The target is a Rieske (2Fe-2S) protein from Sphingomonadales bacteria, one of a family of iron-sulfur electron carriers. The site brings together both ends of its chain, nearby loops and the edges of its strands, and the binder is an antibody Fv.

Target sequence: MTDYVAAGAADLPPGSSACRTVAGRALIVARAQDGTYHAVANRCSHAALPLDGGRVRGSSIVCPHHGARFDLKSGRVLGPPAHEGIVAYPTRERDGVVEVWLL

Starting design: VH: QVQLVQSGAEVKKPGASVKVSCKASGYTFTFYYISWVRQAPGQGLEWMGWIDPYSGNTNYAQKLQGRVTMTTDTSTSTAYMELRSLRSDDTAVYYCARVTINQPAAFDLWGRGTLVTVSS VL: DIQMTQSPSSVSASVGDRVTITCRASQGVENFLAWYQQKPGKAPKLLIYAADELQSGVPSRFSGSGSGTDFTLTISSLQPEDFATYYCQQNANKRFTFGGGTKVEIK

Folding the sequences together gives this model.
Amino acid sequence: MTDYVAAGAADLPPGSSACRTVAGRALIVARAQDGTYHAVANRCSHAALPLDGGRVRGSSIVCPHHGARFDLKSGRVLGPPAHEGIVAYPTRERDGVVEVWLL
Amino acid sequence: QVQLVQSGAEVKKPGASVKVSCKASGYTFTFYYISWVRQAPGQGLEWMGWIDPYSGNTNYAQKLQGRVTMTTDTSTSTAYMELRSLRSDDTAVYYCARVTINQPAAFDLWGRGTLVTVSS
Amino acid sequence: DIQMTQSPSSVSASVGDRVTITCRASQGVENFLAWYQQKPGKAPKLLIYAADELQSGVPSRFSGSGSGTDFTLTISSLQPEDFATYYCQQNANKRFTFGGGTKVEIK
């Protein structure tokens, strides 16, 4: 039995994100332009500031504070000012619900 | 570069406690979990538990509940594992490992291990 | 807790042989299964994650397969440097567990 938990309705427009409380944690749930759902920690690796309000650009999210960019699927950093990735969680859509695997 | 550096070998008497440290460098400490794994001489790997440095949340192996405490100090990027009420069958090499959580989990970076010997 | 049963406990094989190691979970773990290699005196090394994804830098003779409860690690053509003990690990829930290990010995 895996630790997927519900992270709200699969109701985001493509290219958007929202901060959601999932099992007591603040996560960014994002929908890439291709329609796929992703979840990342609400925490930028550059300055440990919230990612809430970050823009989705294609399959990436842009930190609102200093413009650091991260791949939504892998969490990998896509260039300065950040030099390390962020936490991305395994994410799926089932029956109109976004589910996120959380430890 | 990206590494986990563990504290040195320890010799302890039964009933004592041991606290092993694991200093991370080269990556953002709070973005990965740290897991501890031990291996008794000639035996397999035994998962002990993990800690999320961001939240402080922990989960421990069932058989170690009540004897183990895992903590972190984010200001020094260091994880700690304390095992109390030591007995001779706690003699083992203790490893720390970084846990990736952006796909099904994996321990992609390991410390070199810390030998803890428990003898009278 | 989910128990992981590895078999065989040891195997002796020749260079060039295909070696297959199995791992069975006591309950379903989907693809939340990793394989590690450990050589004597060294820390374990990640080989495969997500049941079948090869870790960067790992030779392509290693492969993983399976899902749910039954998993296999295959070494397609055993090399002298593959002498090691191999461990599976489930990571589907909050309490990870390792298999008992399989020691591969080169004849």

Numbering is sequential along each chain. Binder residues are marked VH or VL, and unmarked residues belong to the target. Every structure and outcome here comes from computer prediction, with no experimental check. Each step is compared with the working design, the best so far, which at first is the starting design.

## Step 1: VH 33, VL 28 and 92

What follows from VH p.Tyr33Gln/VL p.Gly28Ile/VL p.Ala92Trp? A predicted loss, so the working design stays. VH Tyr33 lies against Leu103 and hydrogen-bonds to its backbone and to Arg25. VL Gly28 and VL Ala92 pair backbone to backbone with Met1 and Asp3, respectively. Bulky side chains may crowd such close approaches, but the variant cannot be placed reliably, so its contacts are unknown.

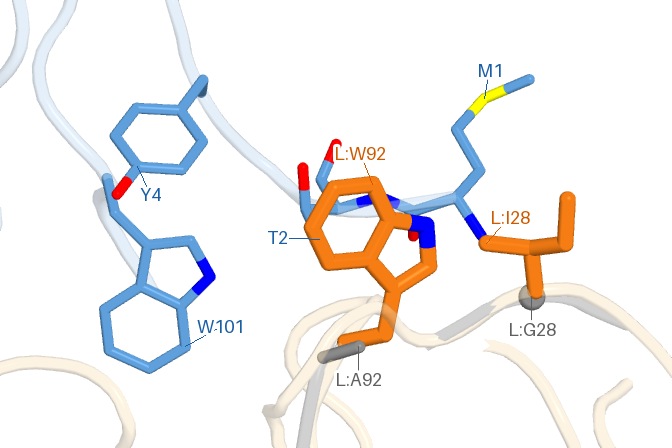
VL p.Ala92Trp and VL p.Gly28Ile are overlaid on the earlier pose near Met1, Thr2 and Trp101, with old side chains gray, new ones orange and target residues blue. Dashes in these pictures mark polar contacts in a single prediction; some don't hold up in repeat predictions, and the text doesn't count them.

## Step 2: VH 31 and 101, VL 94

How does VH p.Phe31Asp/VH p.Ile101Leu/VL p.Lys94Arg fare? It is predicted to bind more weakly and is dropped. VH Phe31 covers Arg43, Ser45 and Gly85 through Val87, VH Ile101 nestles among Val87, Tyr89 and Leu103, and VL Lys94 forms a salt bridge with Asp3. No dependable pose emerges, though trading a broad ring for a small acid seems the harshest change.

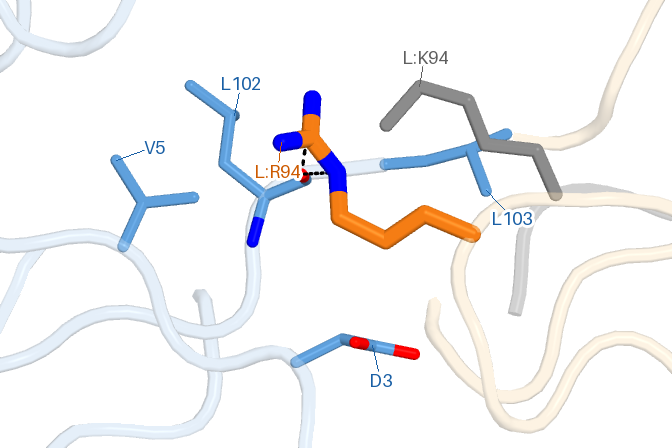
VL p.Lys94Arg is shown with Asp3, Leu102 and Leu103.

## Step 3: VH 27 and 33, VL 96

What about VH p.Tyr27Asp/VH p.Tyr33Arg/VL p.Phe96Leu? The variant is less likely to bind, by the model, and is set aside. VH Tyr27 only grazes Glu84, while VH Tyr33 and VL Phe96 both rest against Leu103. The new pose is uncertain, but the substitutions may strip aromatic cover from Leu103 and put like charges near Glu84 and Arg25.

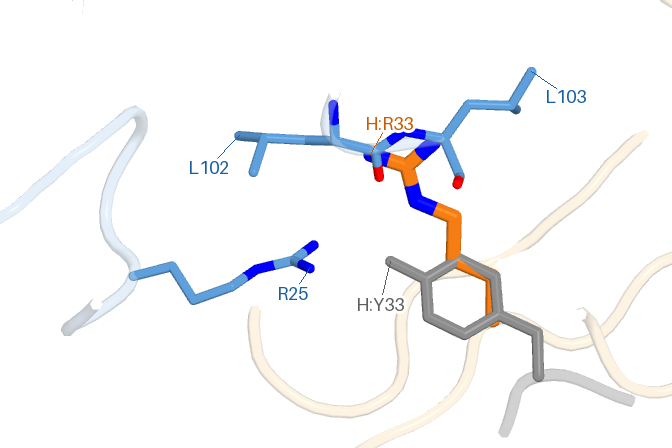
VH p.Tyr33Arg appears beside Arg25, Leu102 and Leu103.

## Step 4: VH 103 and VL 29

Where does VH p.Gln103Leu/VL p.Val29Ile lead? To a predicted loss, leaving the working design unchanged. VH Gln103 just brushes Pro90 and Trp101, and VL Val29 scarcely meets Thr2. Such light contacts do not explain the result, and the variant offers no trustworthy pose to inspect.

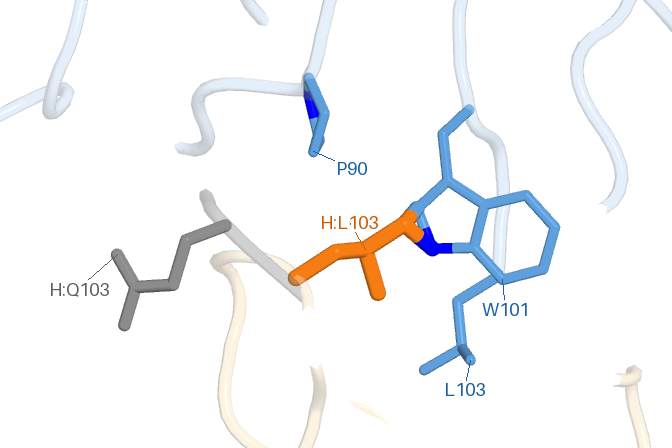
VH p.Gln103Leu is drawn with Pro90, Trp101 and Leu103.

## Step 5: VH 54, VL 32 and 93

What is the effect of VH p.Tyr54Met/VL p.Phe32His/VL p.Asn93Thr? Weaker predicted binding, and the substitutions are discarded. VH Tyr54 leans on Arg43, VL Phe32 fits against Thr2, Tyr4 and Trp101, and VL Asn93 skims Met1 and Asp3. The new contacts are unresolved. Methionine offers arginine no ring to lie against, and polar histidine may suit the aromatic patch less well.

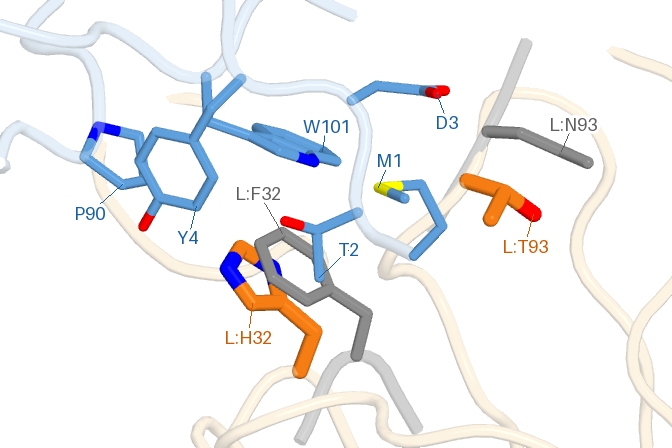
VL p.Phe32His and VL p.Asn93Thr are shown near Met1 through Tyr4 and Trp101.

## Step 6: VH 52 and 54, VL 32

How does the model judge VH p.Asp52Ser/VH p.Tyr54Gly/VL p.Phe32Ile? As less likely to bind, so it goes no further. VH Asp52 has only a marginal contact with Arg25, but the other substitutions remove the rings facing Arg43 and the Tyr4 and Trp101 patch. Lost packing is a plausible cause, with no firm pose to confirm it.

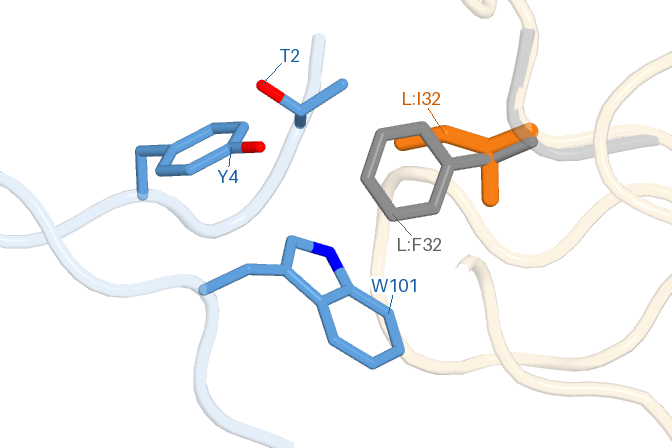
VL p.Phe32Ile is overlaid on the earlier pose beside Thr2, Tyr4 and Trp101.

## Step 7: VH 103 and VL 92

What comes of VH p.Gln103Leu/VL p.Ala92Ser? Another predicted loss, and neither substitution is kept. VL Ala92 touches Thr2, and its backbone hydrogen-bonds to Asp3 and Trp101. Serine could make the same bonds, but its hydroxyl may be awkward in this snug spot. The variant's placement is unclear, and VH Leu103, replacing a peripheral glutamine, could share the blame.

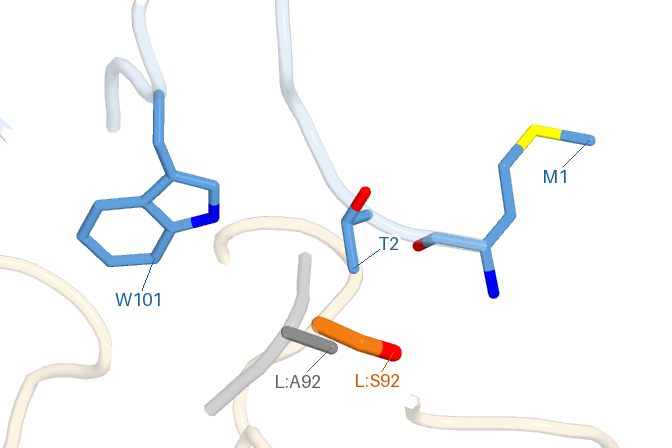
VL p.Ala92Ser is overlaid on the earlier pose near Met1, Thr2 and Trp101.

## Step 8: VH 33 and VL 32

What happens with VH p.Tyr33His/VL p.Phe32Trp? The pair is predicted to bind more weakly and is dropped. Both positions stay aromatic, yet no convincing pose results. Histidine may fall short of the hydrogen bonds that VH Tyr33 makes to Arg25 and Leu103, while tryptophan may be too large beside Tyr4 and Trp101.

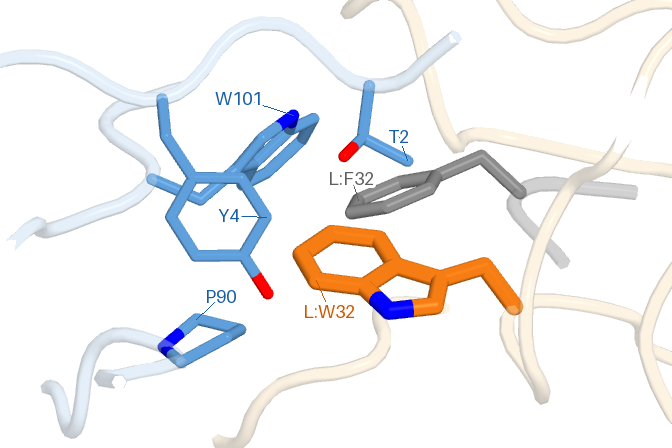
VL p.Phe32Trp is shown with Thr2, Tyr4, Pro90 and Trp101.

## Step 9: VH 33 and 103, VL 93

How does VH p.Tyr33Trp/VH p.Gln103Ile/VL p.Asn93Arg compare? It is less likely to bind, by the model, and the working design stands. Of the replaced residues, only VH Tyr33 is firmly engaged. Tryptophan keeps a ring for Leu103 but lacks the hydroxyl, which may matter, although the variant's contacts cannot be read.

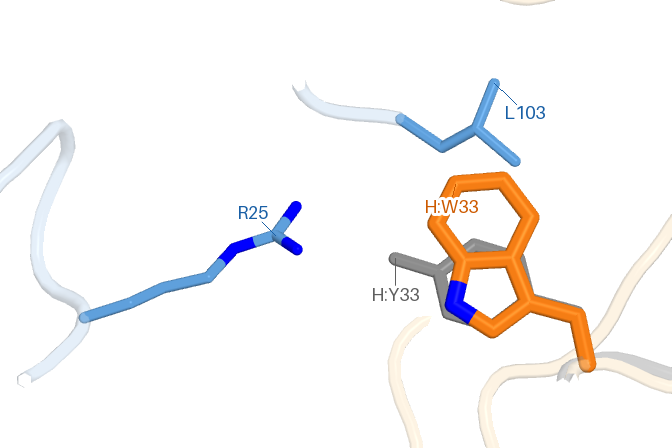
VH p.Tyr33Trp is overlaid on the earlier pose beside Arg25 and Leu103.

## Step 10: VH 27 and 101, VL 32

What does VH p.Tyr27Arg/VH p.Ile101Leu/VL p.Phe32Ile bring? A predicted loss, so nothing carries forward. Arginine might complement Glu84, but leucine branches differently from the isoleucine fitted against Val87, Tyr89 and Leu103, and VL Phe32 again loses its ring. Shape may matter as well as hydrophobicity, though the pose is too doubtful to tell.

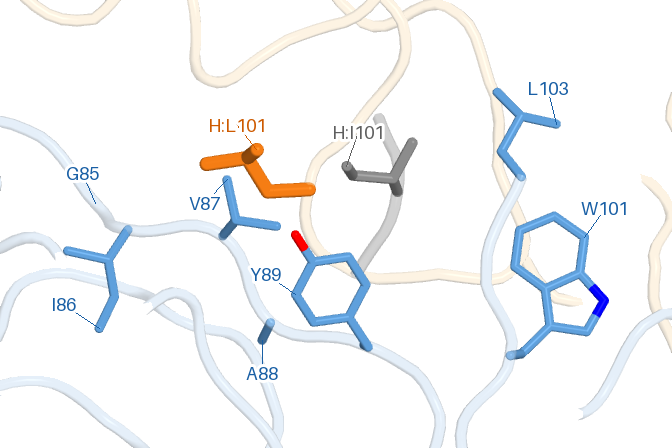
VH p.Ile101Leu is drawn with Val87, Tyr89, Trp101 and Leu103.

## Step 11: VH 33 and 102, VL 94

How does VH p.Tyr33Glu/VH p.Asn102Lys/VL p.Lys94Leu turn out? It is predicted to bind more weakly and is set aside. VH Asn102 hydrogen-bonds to the backbone of Ser74 and Ala88, a close fit that long lysine may disturb. Leucine cannot form the salt bridge to Asp3, and glutamate offers Leu103 no ring. Without a reliable pose, any of these could be responsible.

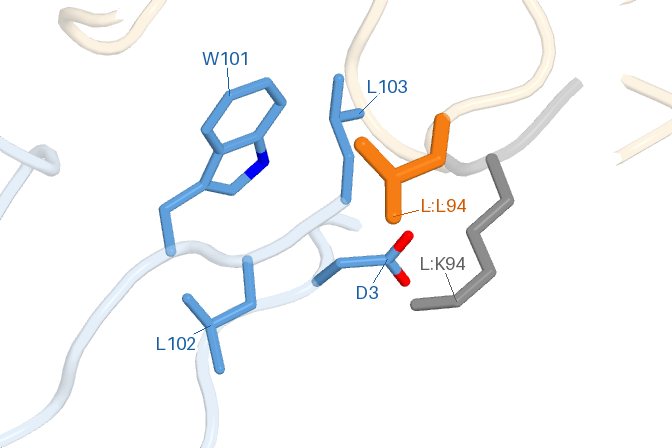
VL p.Lys94Leu is overlaid on the earlier pose near Asp3, Trp101 and Leu103.

## Step 12: VH 27 and 28, VL 32

What results from VH p.Tyr27Lys/VH p.Thr28Tyr/VL p.Phe32Met? A predicted loss, with the starting design still in place. Lysine brings a complementary charge near Glu84, but tyrosine may be too long to reproduce the hydrogen bond from VH Thr28 to that residue. Flexible methionine may also cover Tyr4 and Trp101 less well than a ring. The new geometry remains undetermined.

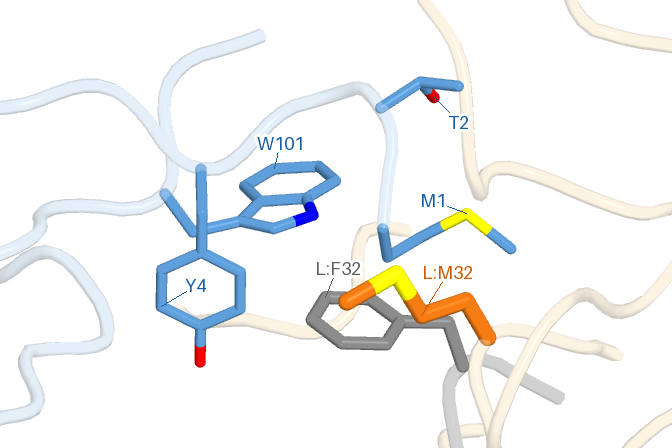
VL p.Phe32Met appears with Met1, Thr2, Tyr4 and Trp101.

## Step 13: VH 104, VL 31 and 91

What follows from VH p.Pro104Arg/VL p.Asn31Asp/VL p.Asn91Ser? A large predicted gain, and this becomes the working design. VH Pro104 only grazes Pro90, whereas arginine settles against it, plausibly through its long hydrocarbon stem. VL 31 has no lasting target contact before or after, and VL 91 stays at the fringe of Trp101.

Elsewhere, VH Ile101 gains Trp101 and loses Val87, VH Phe31 leaves Ile86, and VL Ala92 leaves Thr2. The packing at Pro90 may help, but the three substitutions arrive together and none can be credited alone.

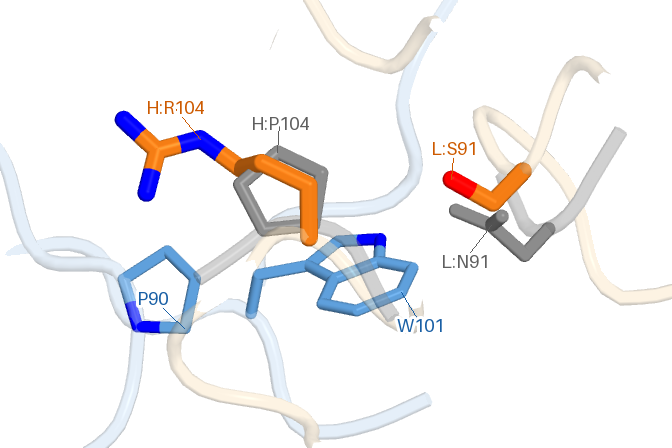
VH p.Pro104Arg and VL p.Asn91Ser are shown with Pro90 and Trp101.

## Step 14: VH 32 and 52

How does VH p.Tyr32Arg/VH p.Asp52Ser fare? It is less likely to bind, by the model, than the step 13 design, which stays. VH Tyr32 brushes Glu84, but arginine finds no steady partner despite its complementary charge. VH 52 makes no stable contact in either form. VL Phe32 picks up Pro90 and VL Lys94 presses against Asp3, while VH Asn102 loses its hydrogen bond and packing with Ser74. The cost may therefore be indirect, through a shift in the loops.

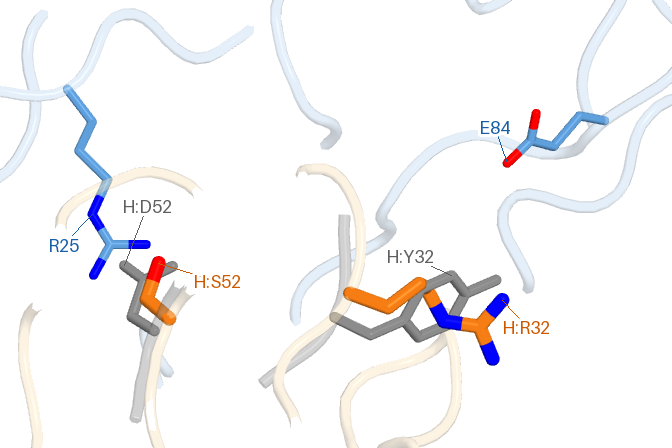
VH p.Tyr32Arg and VH p.Asp52Ser are drawn with Arg25 and Glu84.

## Step 15: VH 103 and 104

What does VH p.Gln103Leu/VH p.Arg104Tyr do? It is predicted to bind more tightly, and both substitutions are kept. Tyrosine takes over the contact with Pro90, and aromatic rings often stack well on proline. VH Phe31 regains Ile86, VH Ile101 regains Val87, and VH Thr30 adds a backbone hydrogen bond with Arg43, although VH Asn102 no longer packs against Ser74.

Neither residue at VH 103 holds a steady target contact. Leucine there also features in the losses of steps 4 and 7, so its own effect is unresolved.

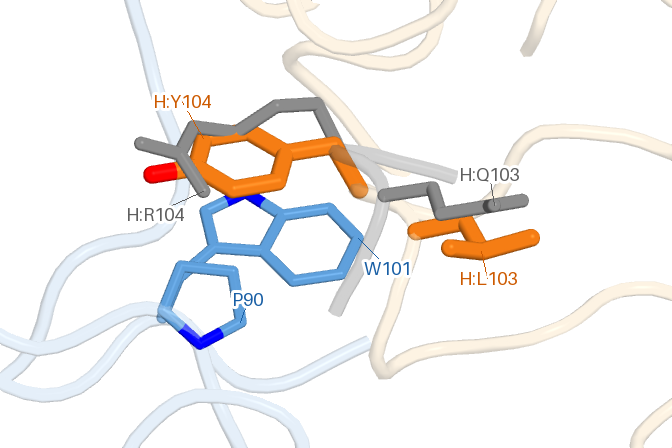
VH p.Arg104Tyr and VH p.Gln103Leu are shown with Pro90 and Trp101.

## What the target asks of a binder

The best design overall comes from step 15. It carries VH p.Gln103Leu/VH p.Pro104Tyr/VL p.Asn31Asp/VL p.Asn91Ser and shows a large predicted gain over the start, with a confidently modelled interface.

Final design: VH: QVQLVQSGAEVKKPGASVKVSCKASGYTFTFYYISWVRQAPGQGLEWMGWIDPYSGNTNYAQKLQGRVTMTTDTSTSTAYMELRSLRSDDTAVYYCARVTINLYAAFDLWGRGTLVTVSS VL: DIQMTQSPSSVSASVGDRVTITCRASQGVEDFLAWYQQKPGKAPKLLIYAADELQSGVPSRFSGSGSGTDFTLTISSLQPEDFATYYCQQSANKRFTFGGGTKVEIK

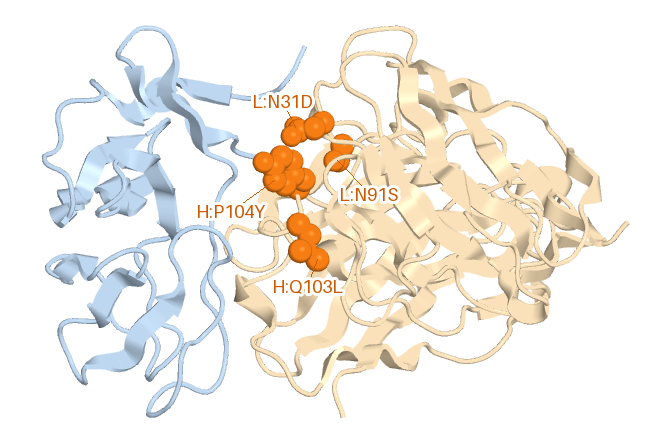
The final complex has the target in pale blue, the binder in pale orange and side chains that differ from the start as orange spheres.

The predictions favor aromatic and hydrophobic cover across the site. VH Tyr33, VH Trp50 and VL Phe96 surround Leu103, while VH Phe31 and VH Tyr54 lie against Arg43. VL Phe32 and VH Ile101 meet Trp101 and its neighbors. Pro90 appears to welcome a long or aromatic side chain at VH 104.

They also favor keeping the polar anchors: VH Thr28 with Glu84, VH Asn102 with the backbone of Ser74, Ile86 and Ala88, and salt bridges from VL Glu30 to Arg92 and VL Lys94 to Asp3. Small residues at VL 28 and VL 92 seem to suit backbone pairing with the target's N terminus.

The changes to avoid, by these predictions, are replacing VH Tyr33 or VL Phe32, even with other aromatics, and trading established contacts for a possible charge pair. Because every step combines substitutions, these cautions rest on recurring patterns, and no single position is tested alone.